# A helical minibinder against ComE operon protein 2

The surface of ComE operon protein 2 covered by this binder was mostly helical. A helix near the target's N-terminus ran through the site, flanked by the C-terminal helix and by a stretch of strand, with another helix and some loop residues completing the patch. The binder was a 65-residue miniprotein of three helices. Nothing was tested at the bench: the structures and all effects on binding were model predictions.

Target sequence: MAQERISWNQYFMLQAILLSLRSTCTRLAVGAILVRDNRIIAGGYNGSVSGDVHCLDEGCYVVGGHCVRTIHAEMNAVLQCAKFGSGTDGAVIYVTDFPCLQCTKMLLQAGIKKIYYLRNYHNDPYAVKLLKLKNVEIEQVEVDLENLDAVLRRIESDE

Starting binder: NPSPEEEARNREEIRLHVILAKLNVEMGRSLEEYLQFLRFVAATESGEDRDVFQRSVAAVEKALR

Backbone model:
Amino acid sequence: MAQERISWNQYFMLQAILLSLRSTCTRLAVGAILVRDNRIIAGGYNGSVSGDVHCLDEGCYVVGGHCVRTIHAEMNAVLQCAKFGSGTDGAVIYVTDFPCLQCTKMLLQAGIKKIYYLRNYHNDPYAVKLLKLKNVEIEQVEVDLENLDAVLRRIESDE
Amino acid sequence: NPSPEEEARNREEIRLHVILAKLNVEMGRSLEEYLQFLRFVAATESGEDRDVFQRSVAAVEKALR
Repeated sequence: MAQERISWNQYFMLQAILLSLRSTCTRLAVGAILVRDNRIIAGGYNGSVSGDVHCLDEGCYVVGGHCVRTIHAEMNAVLQCAKFGSGTDGAVIYVTDFPCLQCTKMLLQAGIKKIYYLRNYHNDPYAVKLLKLKNVEIEQVEVDLENLDAVLRRIESDE
Repeated sequence: NPSPEEEARNREEIRLHVILAKLNVEMGRSLEEYLQFLRFVAATESGEDRDVFQRSVAAVEKALR
């Protein structure tokens, strides 16, 4: 019975994965969801500034060994809050990959209180140190594909 | 103009947004909160990306209203 239920952690991570499908980055597709009071308050994926070209179309614009064309998913989610008037303090983030150092610093300053991620990605030691310093928990989420498939099939069939 | 293959993936993405909206409501959250989230994402995008999210809003409204 409970096997066909989905946890909120699974649900929000699935939503982050869905957003990542729109990513235009040829190096790594990332999605992110900001949640407060168990409600989605923002979401984003890594992509070019609106109206600019995409890495998929014209390749990466590399400076100093990094693609600088795209804005990271975490940053886009926080910027969505800024644009549409939602506060970020006390929010939780679900992100498909461990956040880079720059995003970790930004999330800490935005008042994010917990980070859930799906896949390890470099896991910068200084980012880890900063998270511990600020008492911000970080937790890898496991996605149960068999249970998710069963739940999604049930929802689809109830049409 | 998306290729036929790209458009098929877009339609599947739209279907997934409908499914996740239904699940969100079943778990006790409001339809309007999910729609607001999609509209905010759409408003930050342009071109095909904006179109897909706007179509997702329309599909969610049709399915749940």

Each round applied one or two mutations to the incumbent, the best design up to that point.

## The central helix and the neighboring strand

Round 1 combined L16Q/F53L. Binder Leu16, on the first helix, had rested on target Leu18, while Phe53, on the third, had covered target Leu19, Arg22 and Tyr45. The pair came out far behind the starting design in the prediction. No reliable binding pose emerged. Both mutations probably reduced the nonpolar cover over the central helix, but their shares could not be separated.

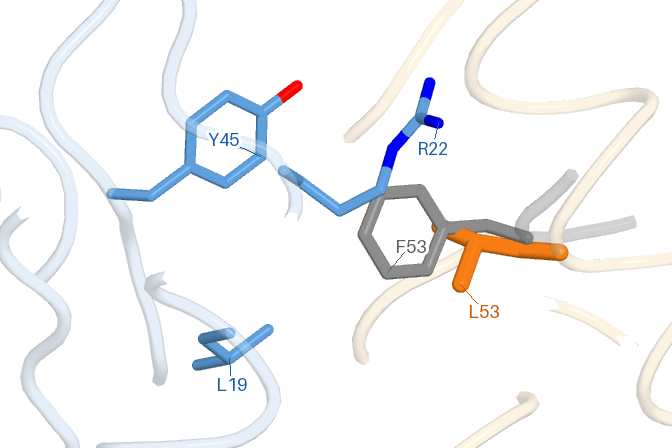
F53L beside target Leu19, Arg22 and Tyr45, with the old side chain gray, the new one orange and target residues blue. Throughout, dashed lines are the polar contacts of just the one model drawn; only those that persist from model to model count as bonds in the text.

In round 2, F37N/D49W replaced binder Phe37, which had lain against target Gln15, Leu19, Ile40 and Ala42, and Asp49, which had formed a salt bridge with target Arg22. Predicted affinity was much lower, and the binder could not be placed with confidence. Losing the ring, losing the charge pair or adding a bulky indole could each have been responsible.

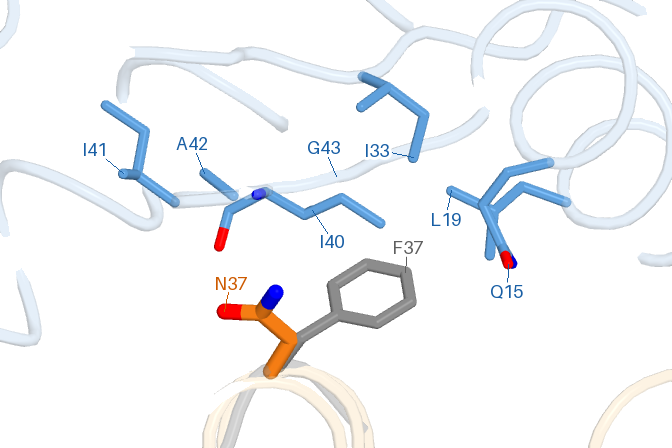
F37N, with the variant laid onto the earlier design's pose, near target Gln15, Leu19, Ile40 and Ala42.

Round 3 made the single mutation L20D. The binder's leucine had sat among target Tyr11, Leu14, Gln15 and Leu18, its backbone hydrogen-bonded to Tyr11. The change was computed to be strongly unfavorable. The pose became uncertain, plausibly because a carboxylate is costly to strip of water in such a nonpolar setting.

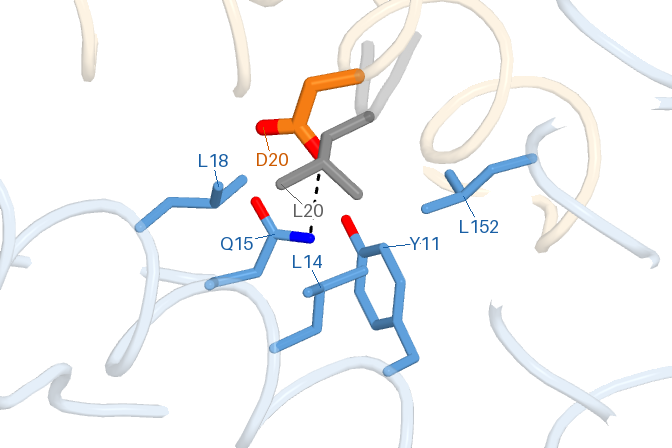
L20D among target Tyr11, Leu14, Gln15 and Leu18.

The mutation in round 4, S46Y, fell in the loop between the binder's second and third helices, where serine had only grazed target Ser50. The predicted effect was positive, and this variant became the incumbent. Tyrosine made similarly faint contact with Ser50, so the contacts did not explain the gain.

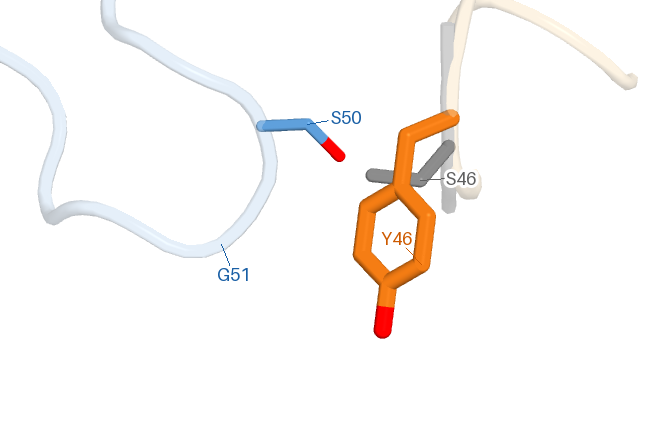
S46Y next to target Ser50 and Gly51.

Round 5 tried L16F/F37V, enlarging the binder residue over target Leu18 and shrinking the one that had spanned target Leu19 and Ile40. Together they were expected to hurt badly, and no trustworthy pose was found. Both replacements were hydrophobic, which suggested that size and shape mattered at one or both positions.

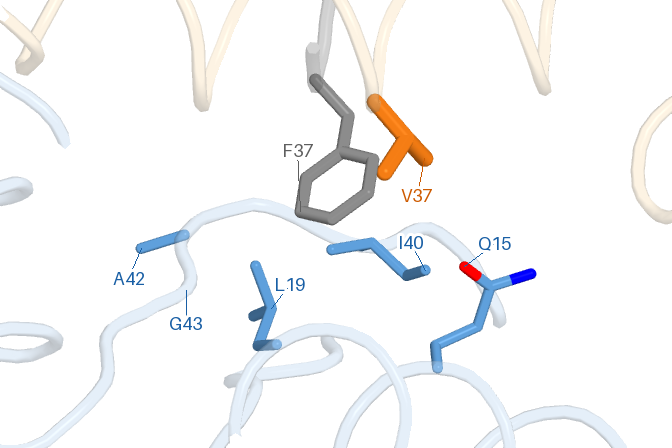
F37V facing target Gln15, Leu19, Ile40, Ala42 and Gly43.

## Around target Tyr11 and Arg22

Round 6 introduced L23S/N24P into the binder's first helix. Leu23 had nestled among target Ile6, Tyr11, Val151 and Ile155, and Asn24 had hydrogen-bonded to Tyr11. The predicted effect was strongly negative. Ser23 retained only Tyr11 and Pro24 made no lasting contact, while binder Glu13 lost target Leu21 and binder Phe37 lost target Gln15. An emptied hydrophobic cluster and a proline-distorted helix were both plausible causes.

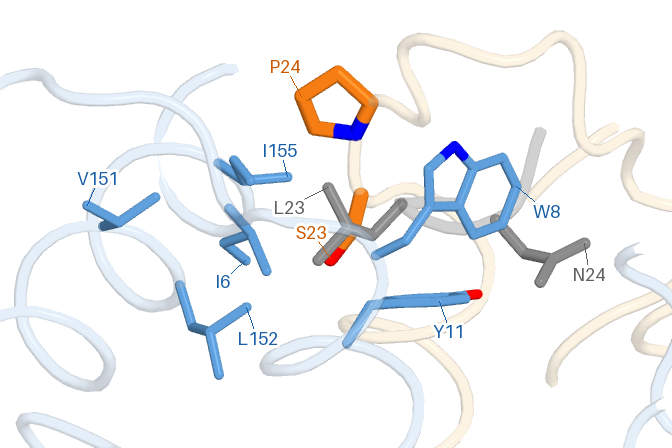
L23S/N24P with target Ile6, Trp8, Tyr11, Val151 and Ile155.

In round 7, E48Y altered a glutamate on the binder's third helix that had just brushed target Arg22. The variant came out behind in the prediction. The tyrosine found no stable partner, so an acid near a positive target residue had apparently been given up for nothing in return.

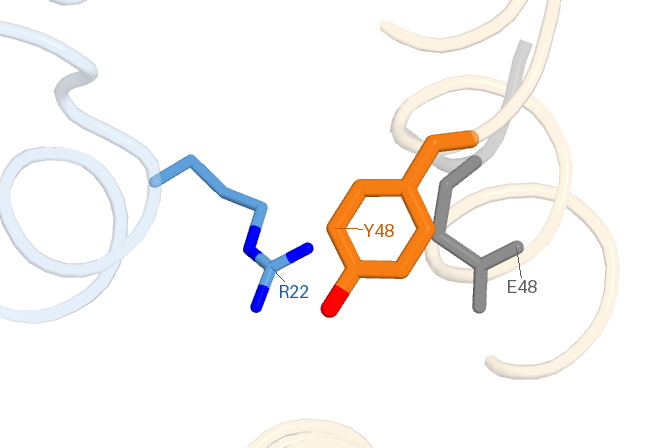
E48Y near target Arg22.

Round 8 replaced the same peripheral glutamate through E48F. Predicted affinity was far lower than the incumbent's. Phe48 reached target His54, and binder Phe40 gained a backbone hydrogen bond to target Gln80 but left target Phe84; binder Val52 also came off target Arg22. The new contact may have come at the price of shifting the binder on its site.

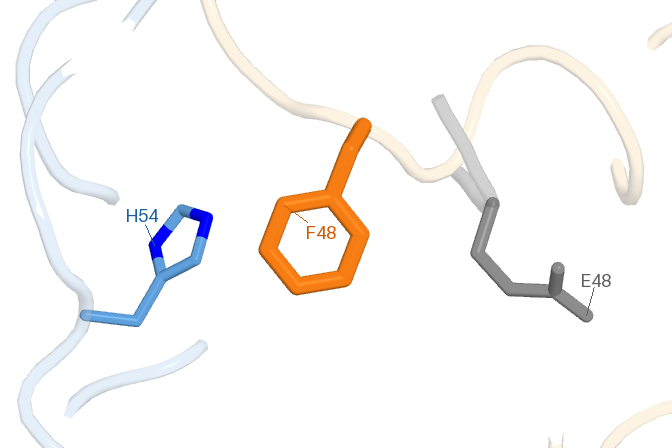
E48F and target His54, with the old binder laid onto the new pose.

M27F/Y34H followed in round 9. Binder Met27 had fitted against target Ile6, Trp8 and Tyr11, and binder Tyr34 had touched and hydrogen-bonded to target Gln15. The combination was computed to be highly unfavorable and gave no dependable pose. A rigid ring may not have fitted where methionine could bend, or histidine may have been too short to reach Gln15.

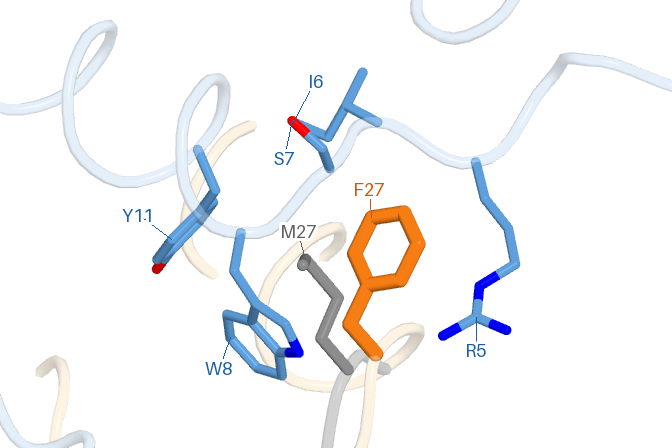
M27F beside target Ile6, Trp8 and Tyr11.

Round 10 paired E13F/E48Q. In the incumbent, binder Glu13 had lain along target Leu18, Leu21 and Arg22 and formed a salt bridge with that arginine, which Glu48 only skimmed. Predicted affinity was essentially unchanged. Phe13 contacted Leu18 and Arg22, Gln48 stayed marginal, and binder Phe37 lost target Gln15. Ring packing may have stood in for the salt bridge, although the two mutations could also have offset each other.

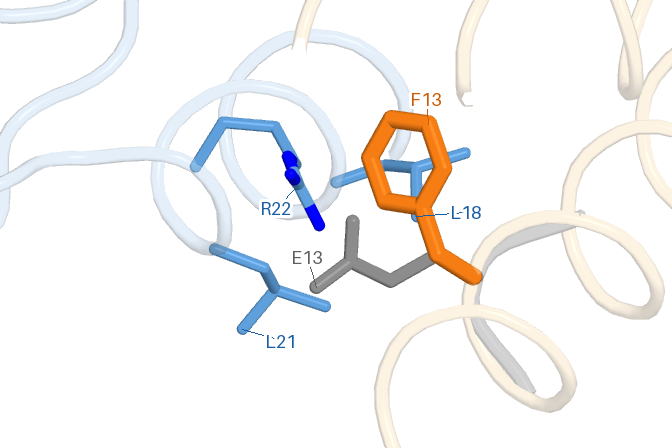
E13F over target Leu18, Leu21 and Arg22.

## Target Tyr45 and the nearby end of the central helix

Round 11 reversed a charge with E45R, at a binder loop residue that had leaned on target Tyr45 and hydrogen-bonded to it. The variant came out level in the prediction and was not kept. Arginine preserved both interactions, and binder Phe40 added a backbone hydrogen bond to target Gln80. The sign of the charge seemed unimportant here.

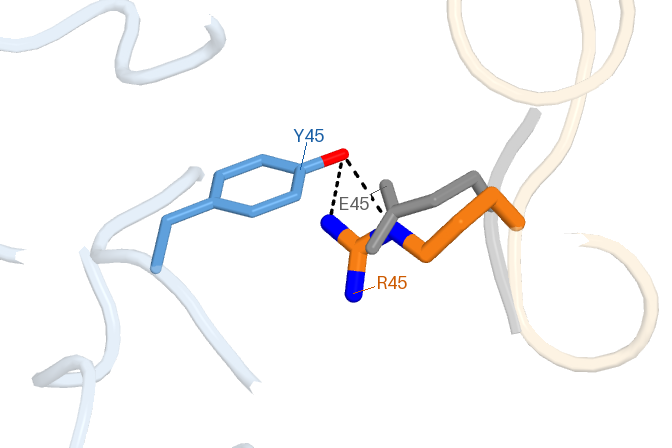
E45R alongside target Tyr45.

In round 12, E45L put a nonpolar side chain in place of that same hydrogen-bonding glutamate. The predicted effect was neutral. Leucine still lay against target Tyr45 without the hydrogen bond, while binder Phe53 lost its contact with that ring. The bond therefore appeared dispensable.

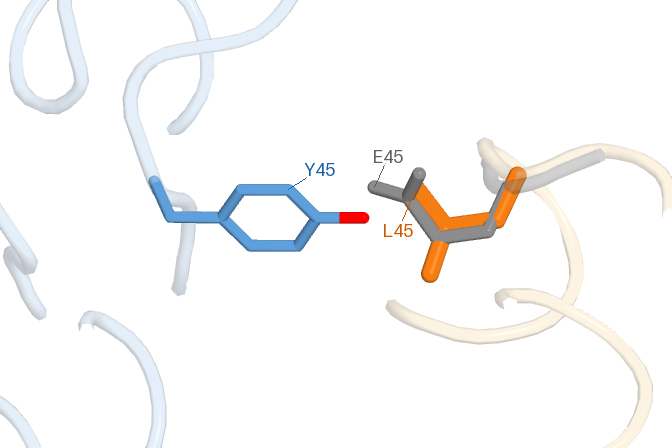
E45L alongside target Tyr45.

Round 13, E13D, removed one methylene from the binder glutamate that had stretched across target Leu18, Leu21 and Arg22. This was expected to hurt considerably. Aspartate kept the salt bridge to Arg22 but none of the packing. Taken with the phenylalanine tolerated in round 10, this suggested that reach and nonpolar surface mattered more than charge at this position.

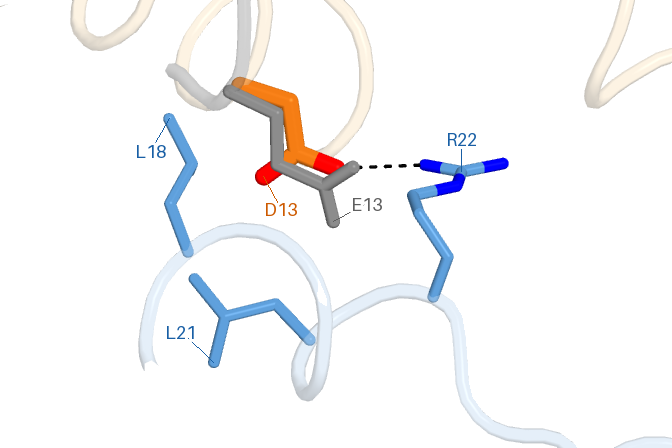
E13D with target Leu18, Leu21 and Arg22.

## The strand and the helix bearing target Phe84

Round 14 tested V41M on the binder's second helix, where valine had scarcely reached target Gly43 and Gln80. Predicted affinity was higher, and Met41 joined Tyr46 in the incumbent. Methionine settled onto target Gly43 and Tyr45, although binder Phe37 lost target Ala42 and binder Thr44 lost target Phe84. Glycine leaves open space above a strand, and the longer, flexible side chain probably filled it.

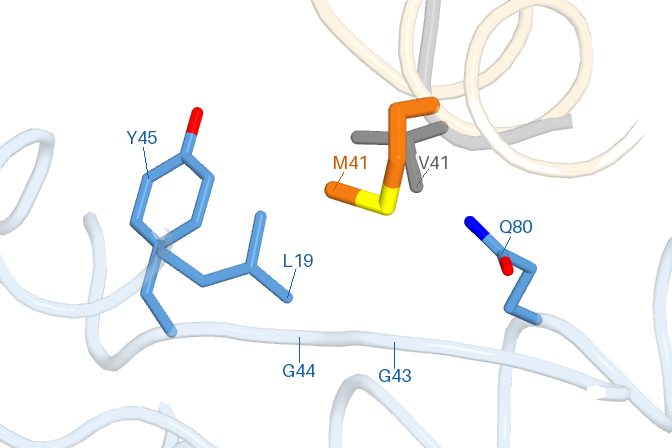
V41M near target Leu19, Gly43, Tyr45 and Gln80.

E33L, in round 15, removed a binder glutamate that had both lain against target Arg39 and formed a salt bridge with it. The mutation was computed to be unfavorable. Leucine kept the contact without the charge pair; elsewhere, binder Arg29 gained target Asn38 and binder Glu48 bridged to target Arg22. The likeliest reading was that Arg39 preferred an acidic neighbor.

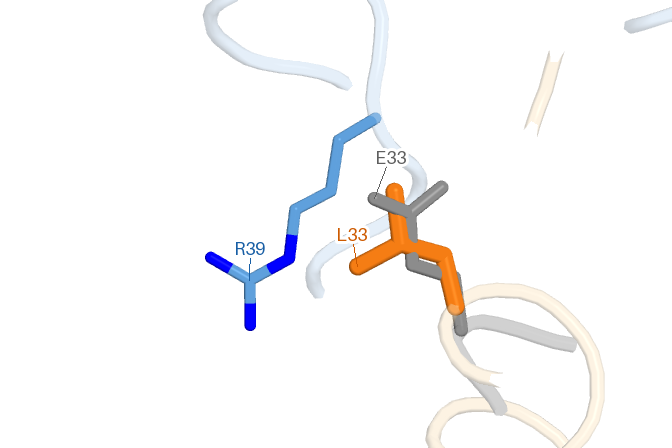
E33L opposite target Arg39.

Round 16 added a hydroxyl, through F37Y, to the binder ring then touching target Gln15, Leu19 and Ile40. The predicted effect was negative. Tyr37 held only Ile40, and binder Glu13, Leu20 and Met41 lost target Leu21, Gln15 and Gly43, respectively. New peripheral contacts, including a hydrogen bond from binder Tyr46 to target Lys83, did not compensate. The polar tip probably fitted poorly and displaced the ring.

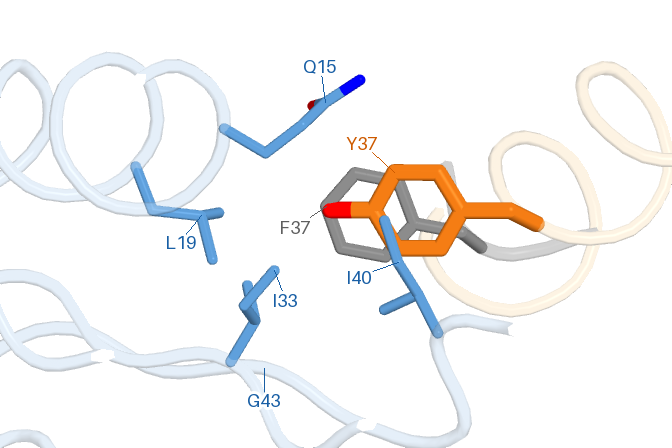
F37Y among target Gln15, Leu19, Ile33, Ile40 and Gly43.

Round 17 combined R29G/F40V. Binder Arg29, in a loop, had touched target Trp8 while sitting near the like charge of target Arg39, and binder Phe40 had rested on target Phe84. The pair came out ahead in the prediction, and both mutations were carried forward. Gly29 hardly met Trp8, whereas Val40 contacted both target Gln80 and Phe84. Binder Asn24 lost its hydrogen bond to target Tyr11, and binder Glu26 came close to target Asp158, another acid. Relief of repulsion from Arg39 or a better fit by valine may have outweighed those changes, but neither mutation was tested alone.

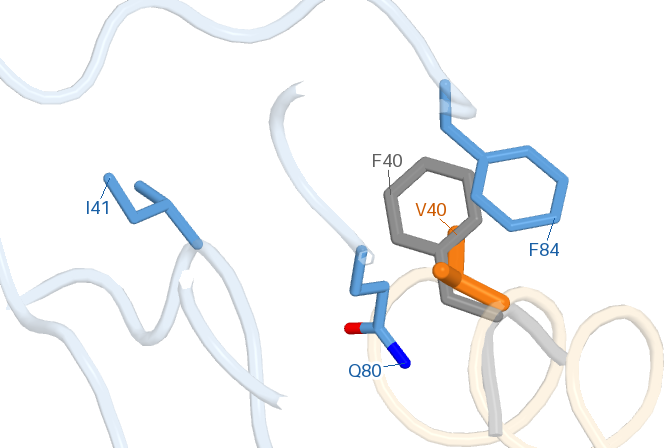
F40V beside target Ile41, Gln80 and Phe84.

In round 18, N24L/F37W changed the binder's Asn24, still against target Tyr11, and Phe37, against target Leu19 and Ile40. The pair was expected neither to help nor to hurt, and the incumbent stayed. Leu24 added target Trp8 and Trp37 added target Ile33, Ala42 and Gly43, but binder Met41 lost target Tyr45. The indole may have competed with the methionine for space over the strand.

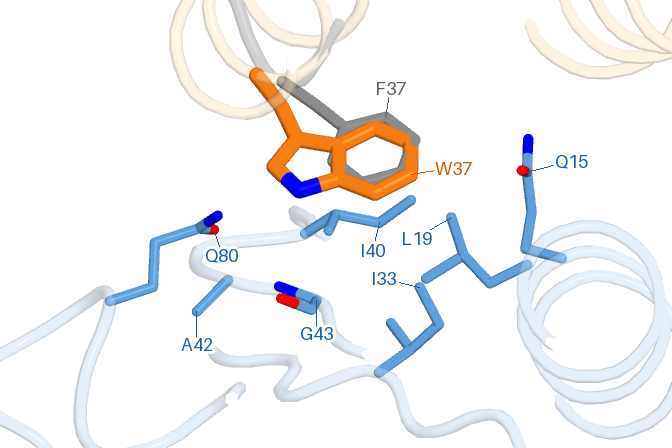
F37W with target Leu19, Ile33, Ile40, Ala42 and Gly43.

Round 19 tried E33D/Y46S. By then binder Glu33 touched target Arg39 without a salt bridge, and binder Tyr46 lay against target Ser50. Predicted affinity stayed about the same, and neither mutation was kept. Asp33 formed the salt bridge, while Ser46 made only glancing contact with Ser50. A gain at position 33 might have masked the loss of the tyrosine favored in round 4.

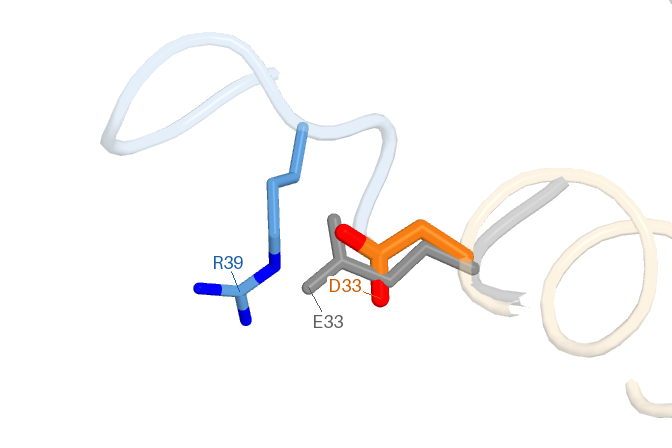
E33D opposite target Arg39.

## The interface as a whole

The best design was the incumbent from round 17, carrying R29G/F40V/V41M/S46Y. It came out far ahead of the start in the prediction, with a confidently modelled interface.

Final binder: NPSPEEEARNREEIRLHVILAKLNVEMGGSLEEYLQFLRVMAATEYGEDRDVFQRSVAAVEKALR

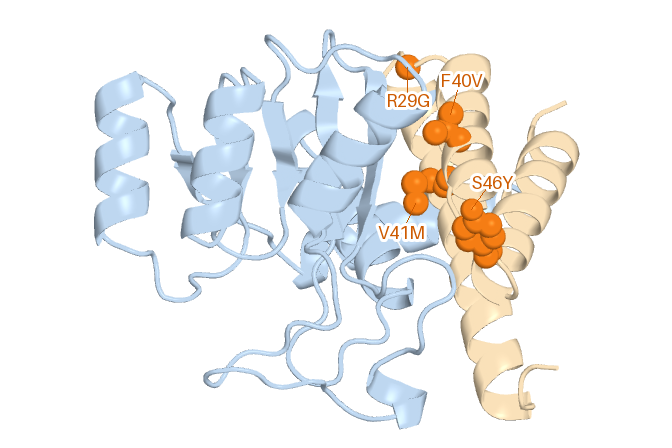
The final complex, with the target pale blue, the binder pale orange and the side chains that differ from the start (R29G/F40V/V41M/S46Y) as orange spheres.

The predictions favored a closely fitted hydrophobic core, with binder Leu20 against target Tyr11 and Leu14, and an aromatic ring without a hydroxyl at binder position 37 over target Leu19 and Ile40. The binder's Leu16, Leu23, Met27, Tyr34 and Phe53 also looked worth preserving, though each was changed only in a pair. Binder position 41 did better with methionine reaching target Gly43 and Tyr45, and position 13 seemed to need enough length to lie along target Leu18.

At the binder's rim, the predictions favored an acid at position 33 facing target Arg39, tyrosine at 46, and glycine at 29 together with valine at 40, while position 45 accepted acidic, basic or nonpolar side chains. They argued against aspartate at 13 or 20, tyrosine at 37 and aromatic rings at 48, and, on the weaker evidence of paired mutations, against small residues at 23 or 37 and proline within the first helix.